Substitutions in a nanobody against a Gordonia amarae glyoxalase-like domain-containing protein

Target sequence: MLELTDPEQKIQADDVRRTAEFWSAALGLSVSEAGDGAAALFDERHTVRMTVYPEQVGRQTLSKDTPIELRAYDTQDVVAAVERLTALGAGPLVGDSYPAHPGHASLTDPAGNVVSIRSALPAKPQ

Starting nanobody, numbered sequentially along the chain: QVQLQESGGGLVQPGGSLRLSCAASGSTSSIVAMGWYRQVPGKERELVATINRYGTTAFADSARGRFTISRGNAKNTVYLQMNNLKPEDTAVYYCWSQLLGRRGGETWGQGTQVTVSS

Folding the sequences together gives this model.
């Protein structure tokens, strides 16, 4: 099970629908149009957990340096999450700076936003 | 509700080829990705190959370059072409699909056995 650590994550994408569908499938969130080409992703309590904004010409927007932070239950769930997100359309991190670190992985979403996955529990010994 | 039906498994010699098919039925308009996972007894299921509705594919390292994945014209069928098969490819292959929307949107087929043996 993957969870956003931020109570409401805001991101940008050149293809809002494609990126919103990725996150909808990844996190099990519903999608609605939110005006001006944006999409809102919300949980069963109708709390907005993520908003995907279109990229706009000539407008500096949300920081690309801040990764989207996800929490997994344990290190095995991090491995499973990488596999599942890749199946949904996540890509590798450009530049190959992924640290060899138990319980942590980095990816990109379909819009190229950095995604960081960390386990809540330490790695179990073999 | 989505149901997945696999076909095409069997026994093949090393170096041989098989083509797996998976047809989805039911409420298929919400499918955002389909593909194949495999399982060797005593191990967890692992990704083999997937394709999303936008055509993005993913492959396990062991499958890359030997396997290809494609969708049928109606977009409710996926095919896995497996070439240059090796004994370590022996497993039960499960069709997988992911639905758009709320939690628990994965669906699995019953599995088809692939055995690579001389």
């Amino acid at each position: 099970m993957l969870e956003l650590t931020d109570p409401e994550q805001k991101i940008q994408a050149d293809d809002v629908r494609r990126t919103a569908e990725f996150w909808s499938a990844a996190l099990g969130l519903s999608v609605s149009e939110a005006g001006d080409g944006a999409a809102a992703l919300f949980d069963e309590r109708h709390t907005v957990r993520m908003t995907v904004y279109p990229e706009q010409v000539g407008r500096q927007t949300l920081s690309k340096d801040t990764p989207i932070e996800l929490r997994a239950y344990d290190t095995q769930d991090v491995v499973a999450a990488v596999e599942r997100l890749t199946a949904l359309g996540a890509g590798p991190l450009v530049g190959d700076s992924y640290p060899a670190h138990p319980g942590h992985a980095s990816l990109t979403d379909p819009a190229g936003n950095v995604v960081s996955i960390r386990s809540a529990l330490p790695a179990k010994p073999q | 509700q989505v149901q997945l039906q696999e076909s095409g498994g069997g026994l093949v010699q090393p170096g041989g080829s098989l083509r797996l098919s998976c047809a989805a039925s039911g409420s298929t308009s919400s499918i955002v990705a389909m593909g194949w996972y495999r399982q060797v007894p005593g191990k967890e299921r692992e990704l083999v190959a997937t394709i999303n509705r936008y055509g993005t594919t993913a492959f396990a390292d062991s499958a890359r370059g030997r396997f290809t994945i494609s969708r049928g014209n109606a977009k409710n069928t996926v095919y896995l072409q497996m070439n240059n098969l090796k004994p370590e490819d022996t497993a039960v292959y499960y069709c997988w699909s992911q639905l758009l929307g709320r939690r628990g949107g994965e669906t699995w087929g019953q599995g088809t056995q692939v055995t690579v043996s001389s």

All structures and effects on binding described here were computed, and none has been tested experimentally.

Trial 1. Gly101 in the nanobody's CDR3, whose backbone hydrogen-bonded to target Ser24, was changed to Leu. Predicted affinity was much lower, and the starting design remained the parent. No reliable pose emerged, perhaps because a branched side chain fitted poorly where the loop approached the target helix.

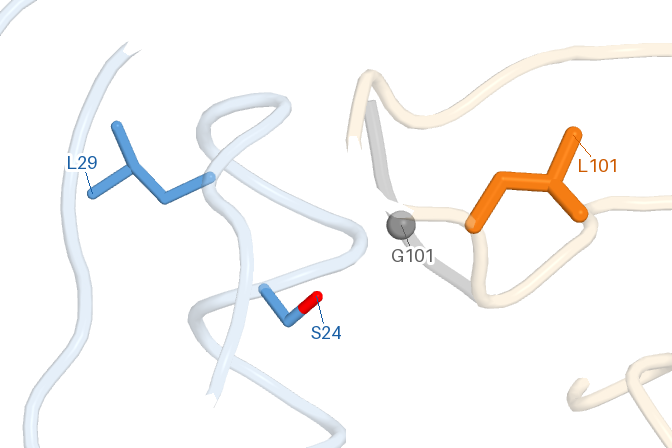
Gly101 to Leu near target Ser24 and Leu29, with the old residue in gray, the new one in orange and target residues in blue. In every panel, a dashed line is a polar contact in that particular model; the description keeps to bonds found in a majority of the models.

Trial 2. Tyr54 in CDR2, which lay against target Arg18 and hydrogen-bonded to Glu21, was replaced by Pro. The substitution was predicted to be strongly deleterious and was dropped. The complex could not be modeled with confidence. Proline lacks the aromatic face and hydroxyl that probably suited these two charged helix residues.

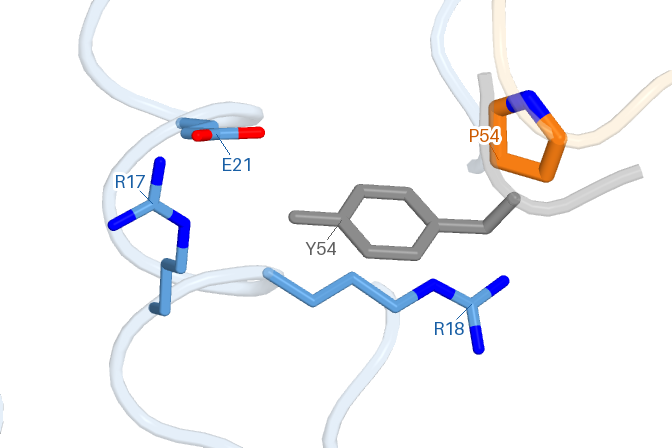
Tyr54 to Pro beside target Arg17, Arg18 and Glu21.

Trial 3. Leu100 in CDR3, in contact with target Glu21, was changed to Met. This variant outperformed the parent in silico by a wide margin and replaced it. Met100 touched Ser24 and Ala25 as well as Glu21, and nanobody Glu106 gained a contact with target Arg84. The flexible, unbranched side chain probably followed the helix surface more closely.

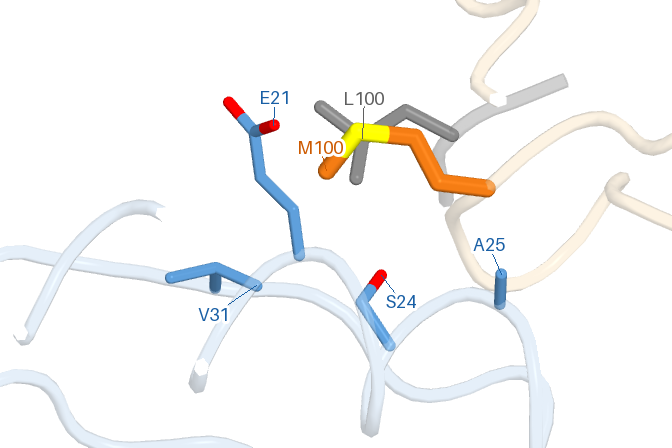
Leu100 to Met with target Glu21, Ser24, Ala25 and Val31.

Trial 4. Ala58 to Phe in CDR2 was combined with Arg102 to Asn in CDR3. Ala58 had grazed target Thr86, and Arg102 had rested on Glu44. Predicted affinity was lower, so neither was kept. Phe58 packed against Thr86, and Asn102 hydrogen-bonded to Ser30 in a target strand. These new contacts did not explain the decline, which could not be assigned to either substitution.

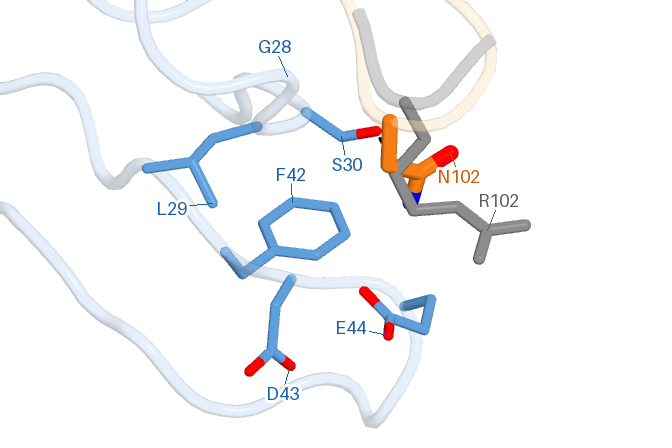
Arg102 to Asn near target Ser30, Asp43 and Glu44.

Trial 5. Tyr54, the nanobody's contact with target Arg18 and Glu21, was changed to Leu. The variant substantially underperformed in silico and was discarded. Its placement on the target was uncertain, suggesting that hydrophobic bulk could not stand in for a flat ring with a hydrogen-bonding tip.

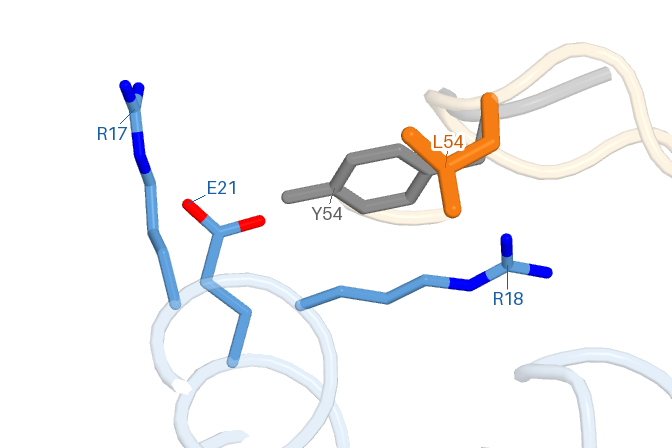
Tyr54 to Leu, laid onto the parent's pose, with target Arg17, Arg18 and Glu21.

Trial 6. Tyr54 to Thr was paired with Arg102 to His, replacing the residues that touched target Arg18 and Glu21 and target Glu44, respectively. Predicted affinity fell sharply, and the parent stood. No dependable pose was found. Loss of the tyrosine may have been enough, given trials 2 and 5, but the effect of His102 was not isolated.

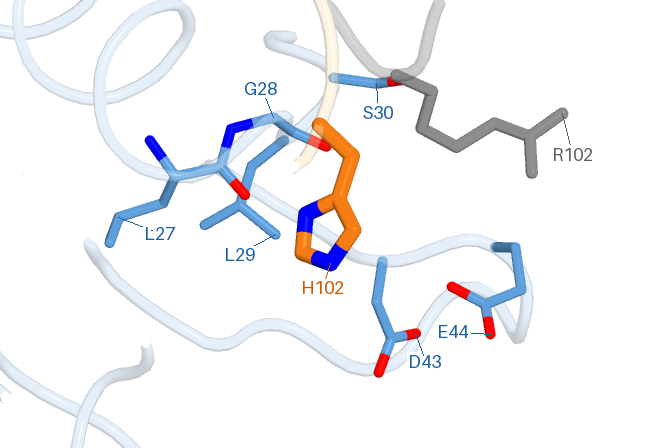
Arg102 to His, laid onto the parent's pose, near target Leu29, Ser30, Asp43 and Glu44.

Trial 7. Asn was substituted for Tyr54, which bridged target Arg18 and Glu21. The change was predicted to be highly deleterious and was not retained. The binding mode was unresolved. Asparagine can donate a hydrogen bond, but it was probably too short to reach Glu21 while also covering Arg18.

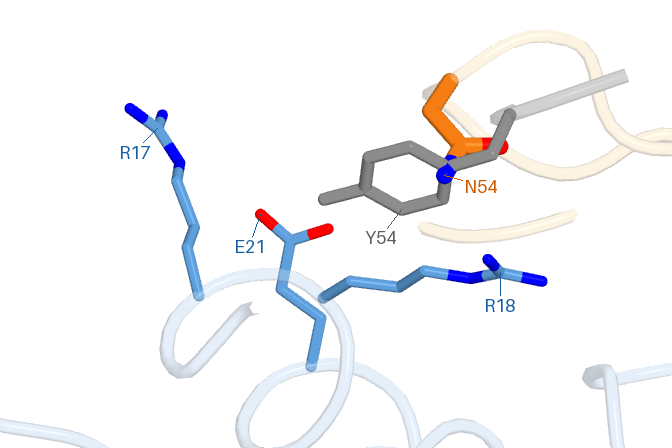
Tyr54 to Asn facing target Arg17, Arg18 and Glu21.

Trial 8. Thr56 to Trp in CDR2 accompanied Gln98 to Glu in CDR3. Thr56 had hydrogen-bonded to target Arg18, while Gln98 had hydrogen-bonded to Arg84 and touched Ala25 and Leu88. The pair greatly underperformed the parent in silico and was set aside. No credible complex was obtained. Trp56 may have been too bulky, or the charge of Glu98 poorly tolerated beside nonpolar residues; the trial did not separate these possibilities.

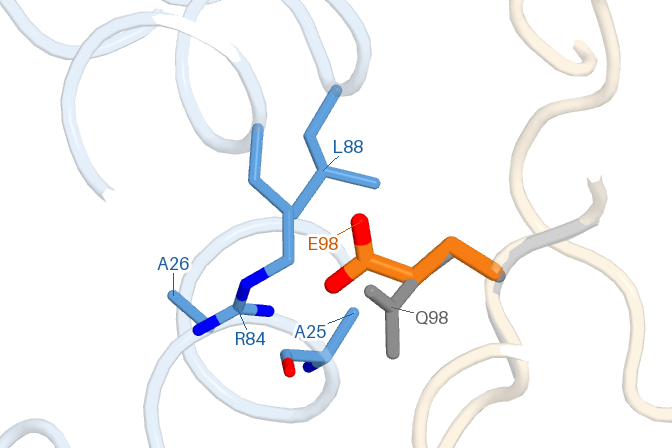
Gln98 to Glu, laid onto the parent's pose, with target Ala25, Arg84 and Leu88.

Trial 9. Asn52 in CDR2, hydrogen-bonded to the backbone of target Leu88, was changed to Thr. Predicted affinity was higher, and this variant became the parent. Thr52 packed against Leu88 in place of the hydrogen bond, while nanobody Glu106 lost its contact with Arg84. Threonine's methyl group may have suited the nonpolar end of this helix better than an amide did.

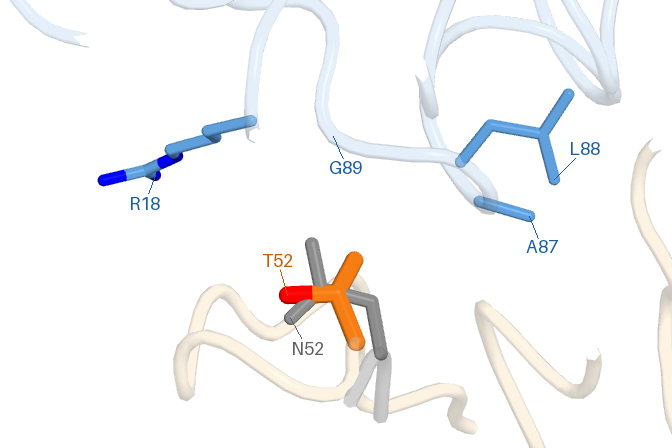
Asn52 to Thr near target Ala87, Leu88 and Gly89.

Trial 10. Thr50 in CDR2, which sat against target Ala87, was shortened to Ser. The substitution was predicted to be neutral and was not adopted. Ser50 still touched Ala87 and added a hydrogen bond to its backbone. Elsewhere in the nanobody, framework Leu47 gained a backbone hydrogen bond to Glu83 and a contact with Ala87, and CDR3 Trp96 reached Leu88. These additions brought no evident advantage, and either small hydroxyl residue appeared to fit.

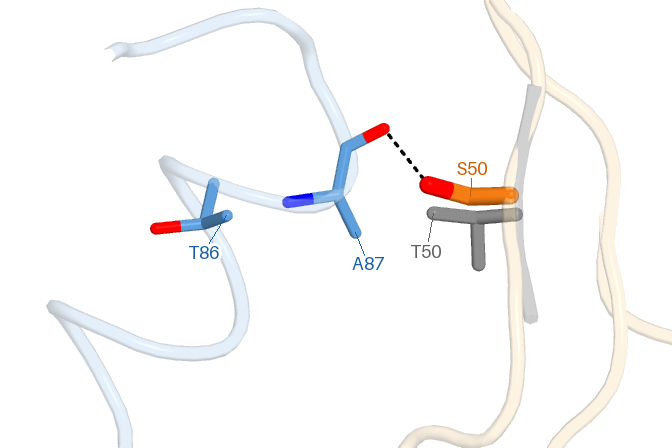
Thr50 to Ser beside target Thr86 and Ala87.

Trial 11. Gly101 to Gln and Arg102 to Leu were introduced together. In the parent, Gly101 made its backbone hydrogen bond to target Ser24, and Arg102 touched Leu29, Asp43 and Glu44. The variant underperformed in silico and was not carried forward. Gln101 preserved the hydrogen bond, but Leu102 touched only Glu44. Nanobody Met100 lost target Ala25, although Trp96 gained Leu88. A small shift of CDR3 or the loss of positive charge beside the acidic loop could have been responsible.

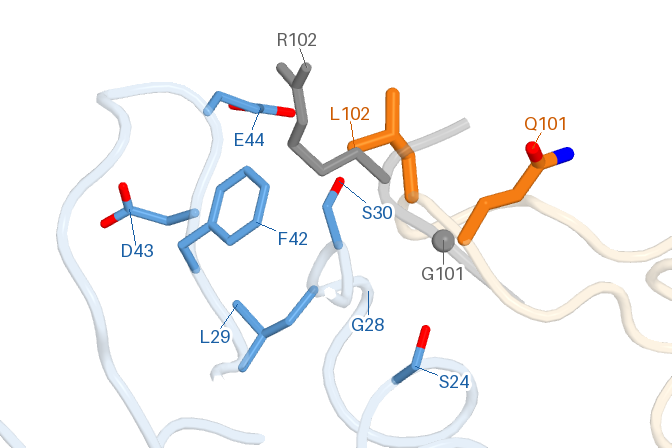
Gly101 to Gln and Arg102 to Leu near target Ser24, Leu29, Asp43 and Glu44.

Trial 12. Arg102, lying against target Leu29, Asp43 and Glu44, was changed to Lys. Predicted affinity was essentially unchanged, and the parent was kept. Lys102 only brushed Gly28, so the arginine's particular contacts seemed dispensable. The shared positive charge may have mattered, but Asn, His and Leu had been tried here only alongside other substitutions.

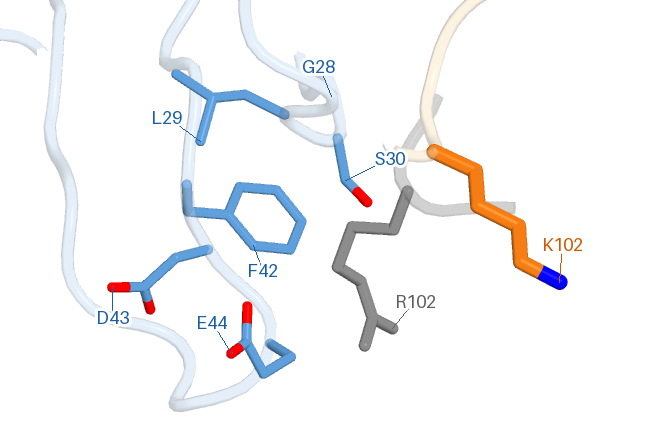
Arg102 to Lys near target Gly28, Leu29, Asp43 and Glu44.

Trial 13. Thr56 to Asp was combined with Gln98 to Trp. Thr56 had hydrogen-bonded to target Arg18, and Gln98 had hydrogen-bonded to Arg84 and touched Leu88. The pair was predicted to be beneficial, and the variant became the parent. Asp56 formed a salt bridge with Arg18 and contacted Gly89. Trp98 packed against Ala25, Arg84 and Leu88 and hydrogen-bonded to the Ala25 backbone, while nanobody Gly101 gained a backbone-to-backbone hydrogen bond with Ser24. Both the charge pairing and the large ring spanning two helices plausibly helped, but neither was tested alone.

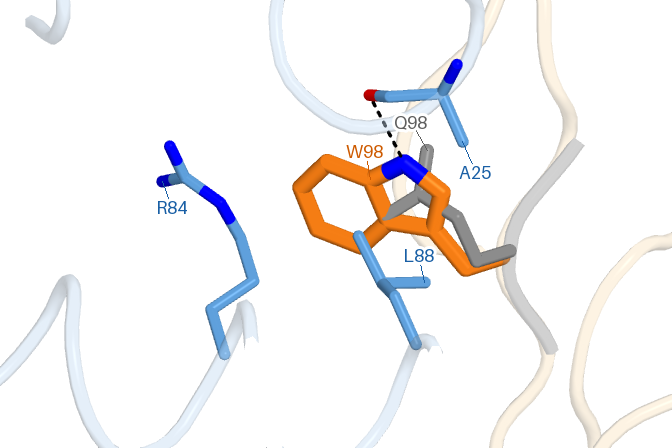
Gln98 to Trp among target Ala25, Arg84 and Leu88.

Trial 14. Asp56, salt-bridged to target Arg18 and touching Gly89, was lengthened to Glu. Predicted affinity was far lower, and Asp was retained. The model did not settle on a trustworthy pose. Since the charge was conserved, the extra methylene probably crowded the site or misplaced the carboxylate.

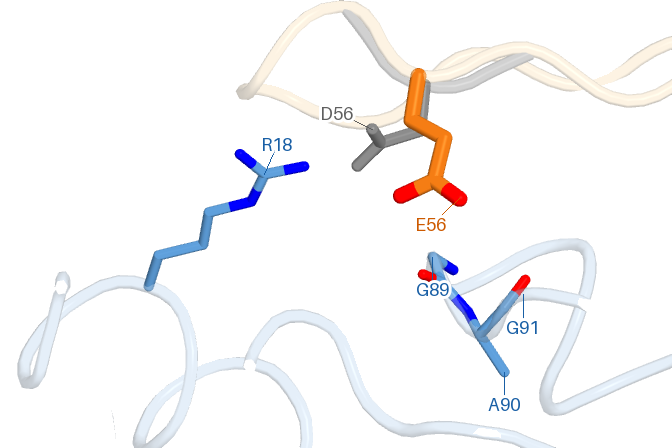
Asp56 to Glu, laid onto the parent's pose, with target Arg18, Gly89, Ala90 and Gly91.

Trial 15. Lys replaced Asp56 at the same contact with target Arg18 and Gly89. This substitution was predicted to be severely deleterious and was rejected. The docking was again uncertain. Repulsion from Arg18 was a likely factor, though the Glu result suggested that length was also a problem.

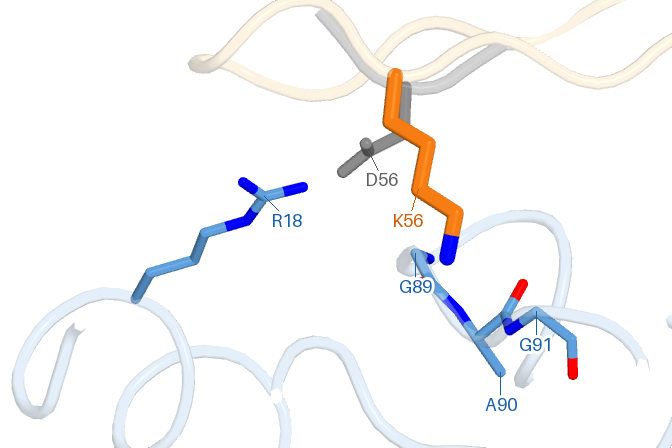
Asp56 to Lys, laid onto the parent's pose, with target Arg18, Gly89, Ala90 and Gly91.

Trial 16. Thr50, in contact with target Ala87, was changed to Ile. The variant markedly underperformed in silico, leaving the parent in place. No convincing pose was produced. Because Ser had been tolerated, the added bulk, the missing hydroxyl or both probably accounted for the loss.

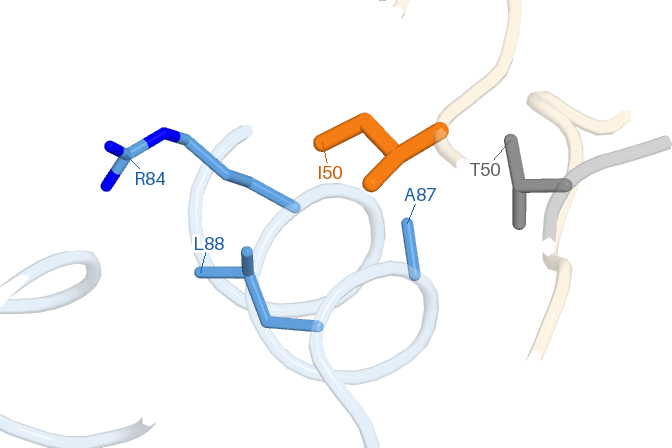
Thr50 to Ile near target Arg84, Ala87 and Leu88.

The best design was the variant from trial 13, carrying Asn52 to Thr, Thr56 to Asp, Gln98 to Trp and Leu100 to Met. Its interface was modeled with confidence, and its predicted affinity was much higher than that of the starting nanobody.

Final sequence: QVQLQESGGGLVQPGGSLRLSCAASGSTSSIVAMGWYRQVPGKERELVATITRYGDTAFADSARGRFTISRGNAKNTVYLQMNNLKPEDTAVYYCWSWLMGRRGGETWGQGTQVTVSS

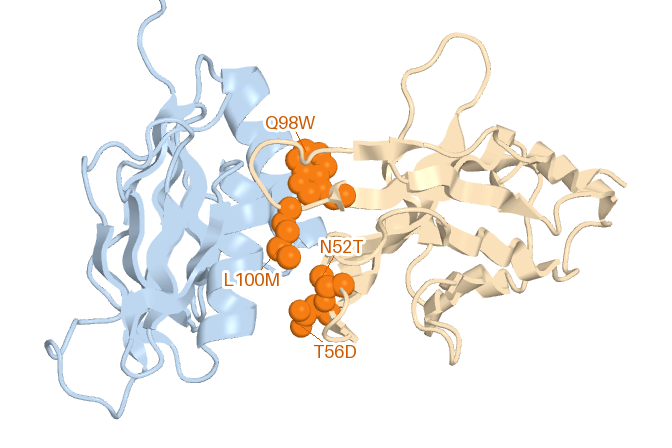
The final complex, with the target in pale blue, the nanobody in pale orange and the side chains that differ from the start as orange spheres.

Overall, the predictions favored a binder that covered two target helices. Along the first, they favored nanobody Tyr54 across Arg18 and Glu21, a short acidic Asp56 beside Arg18, flexible Met100 over Glu21, Ser24 and Ala25, and Gly101 with its backbone against Ser24. Nanobody Arg53 also formed a salt bridge with Glu21 but was never varied. Along the second helix, they favored small residues, with Thr or Ser at position 50 against Ala87 and Thr52 against Leu88, beside the unvaried Leu47 on Glu83 and Trp96 on Ala87. The large aromatic Trp98, introduced together with Asp56, linked the two helices, and position 102 accepted either Arg or Lys. The predictions argued against every tested replacement of Tyr54, long side chains of either charge at position 56, and bulky hydrophobic residues at positions 50 and 101.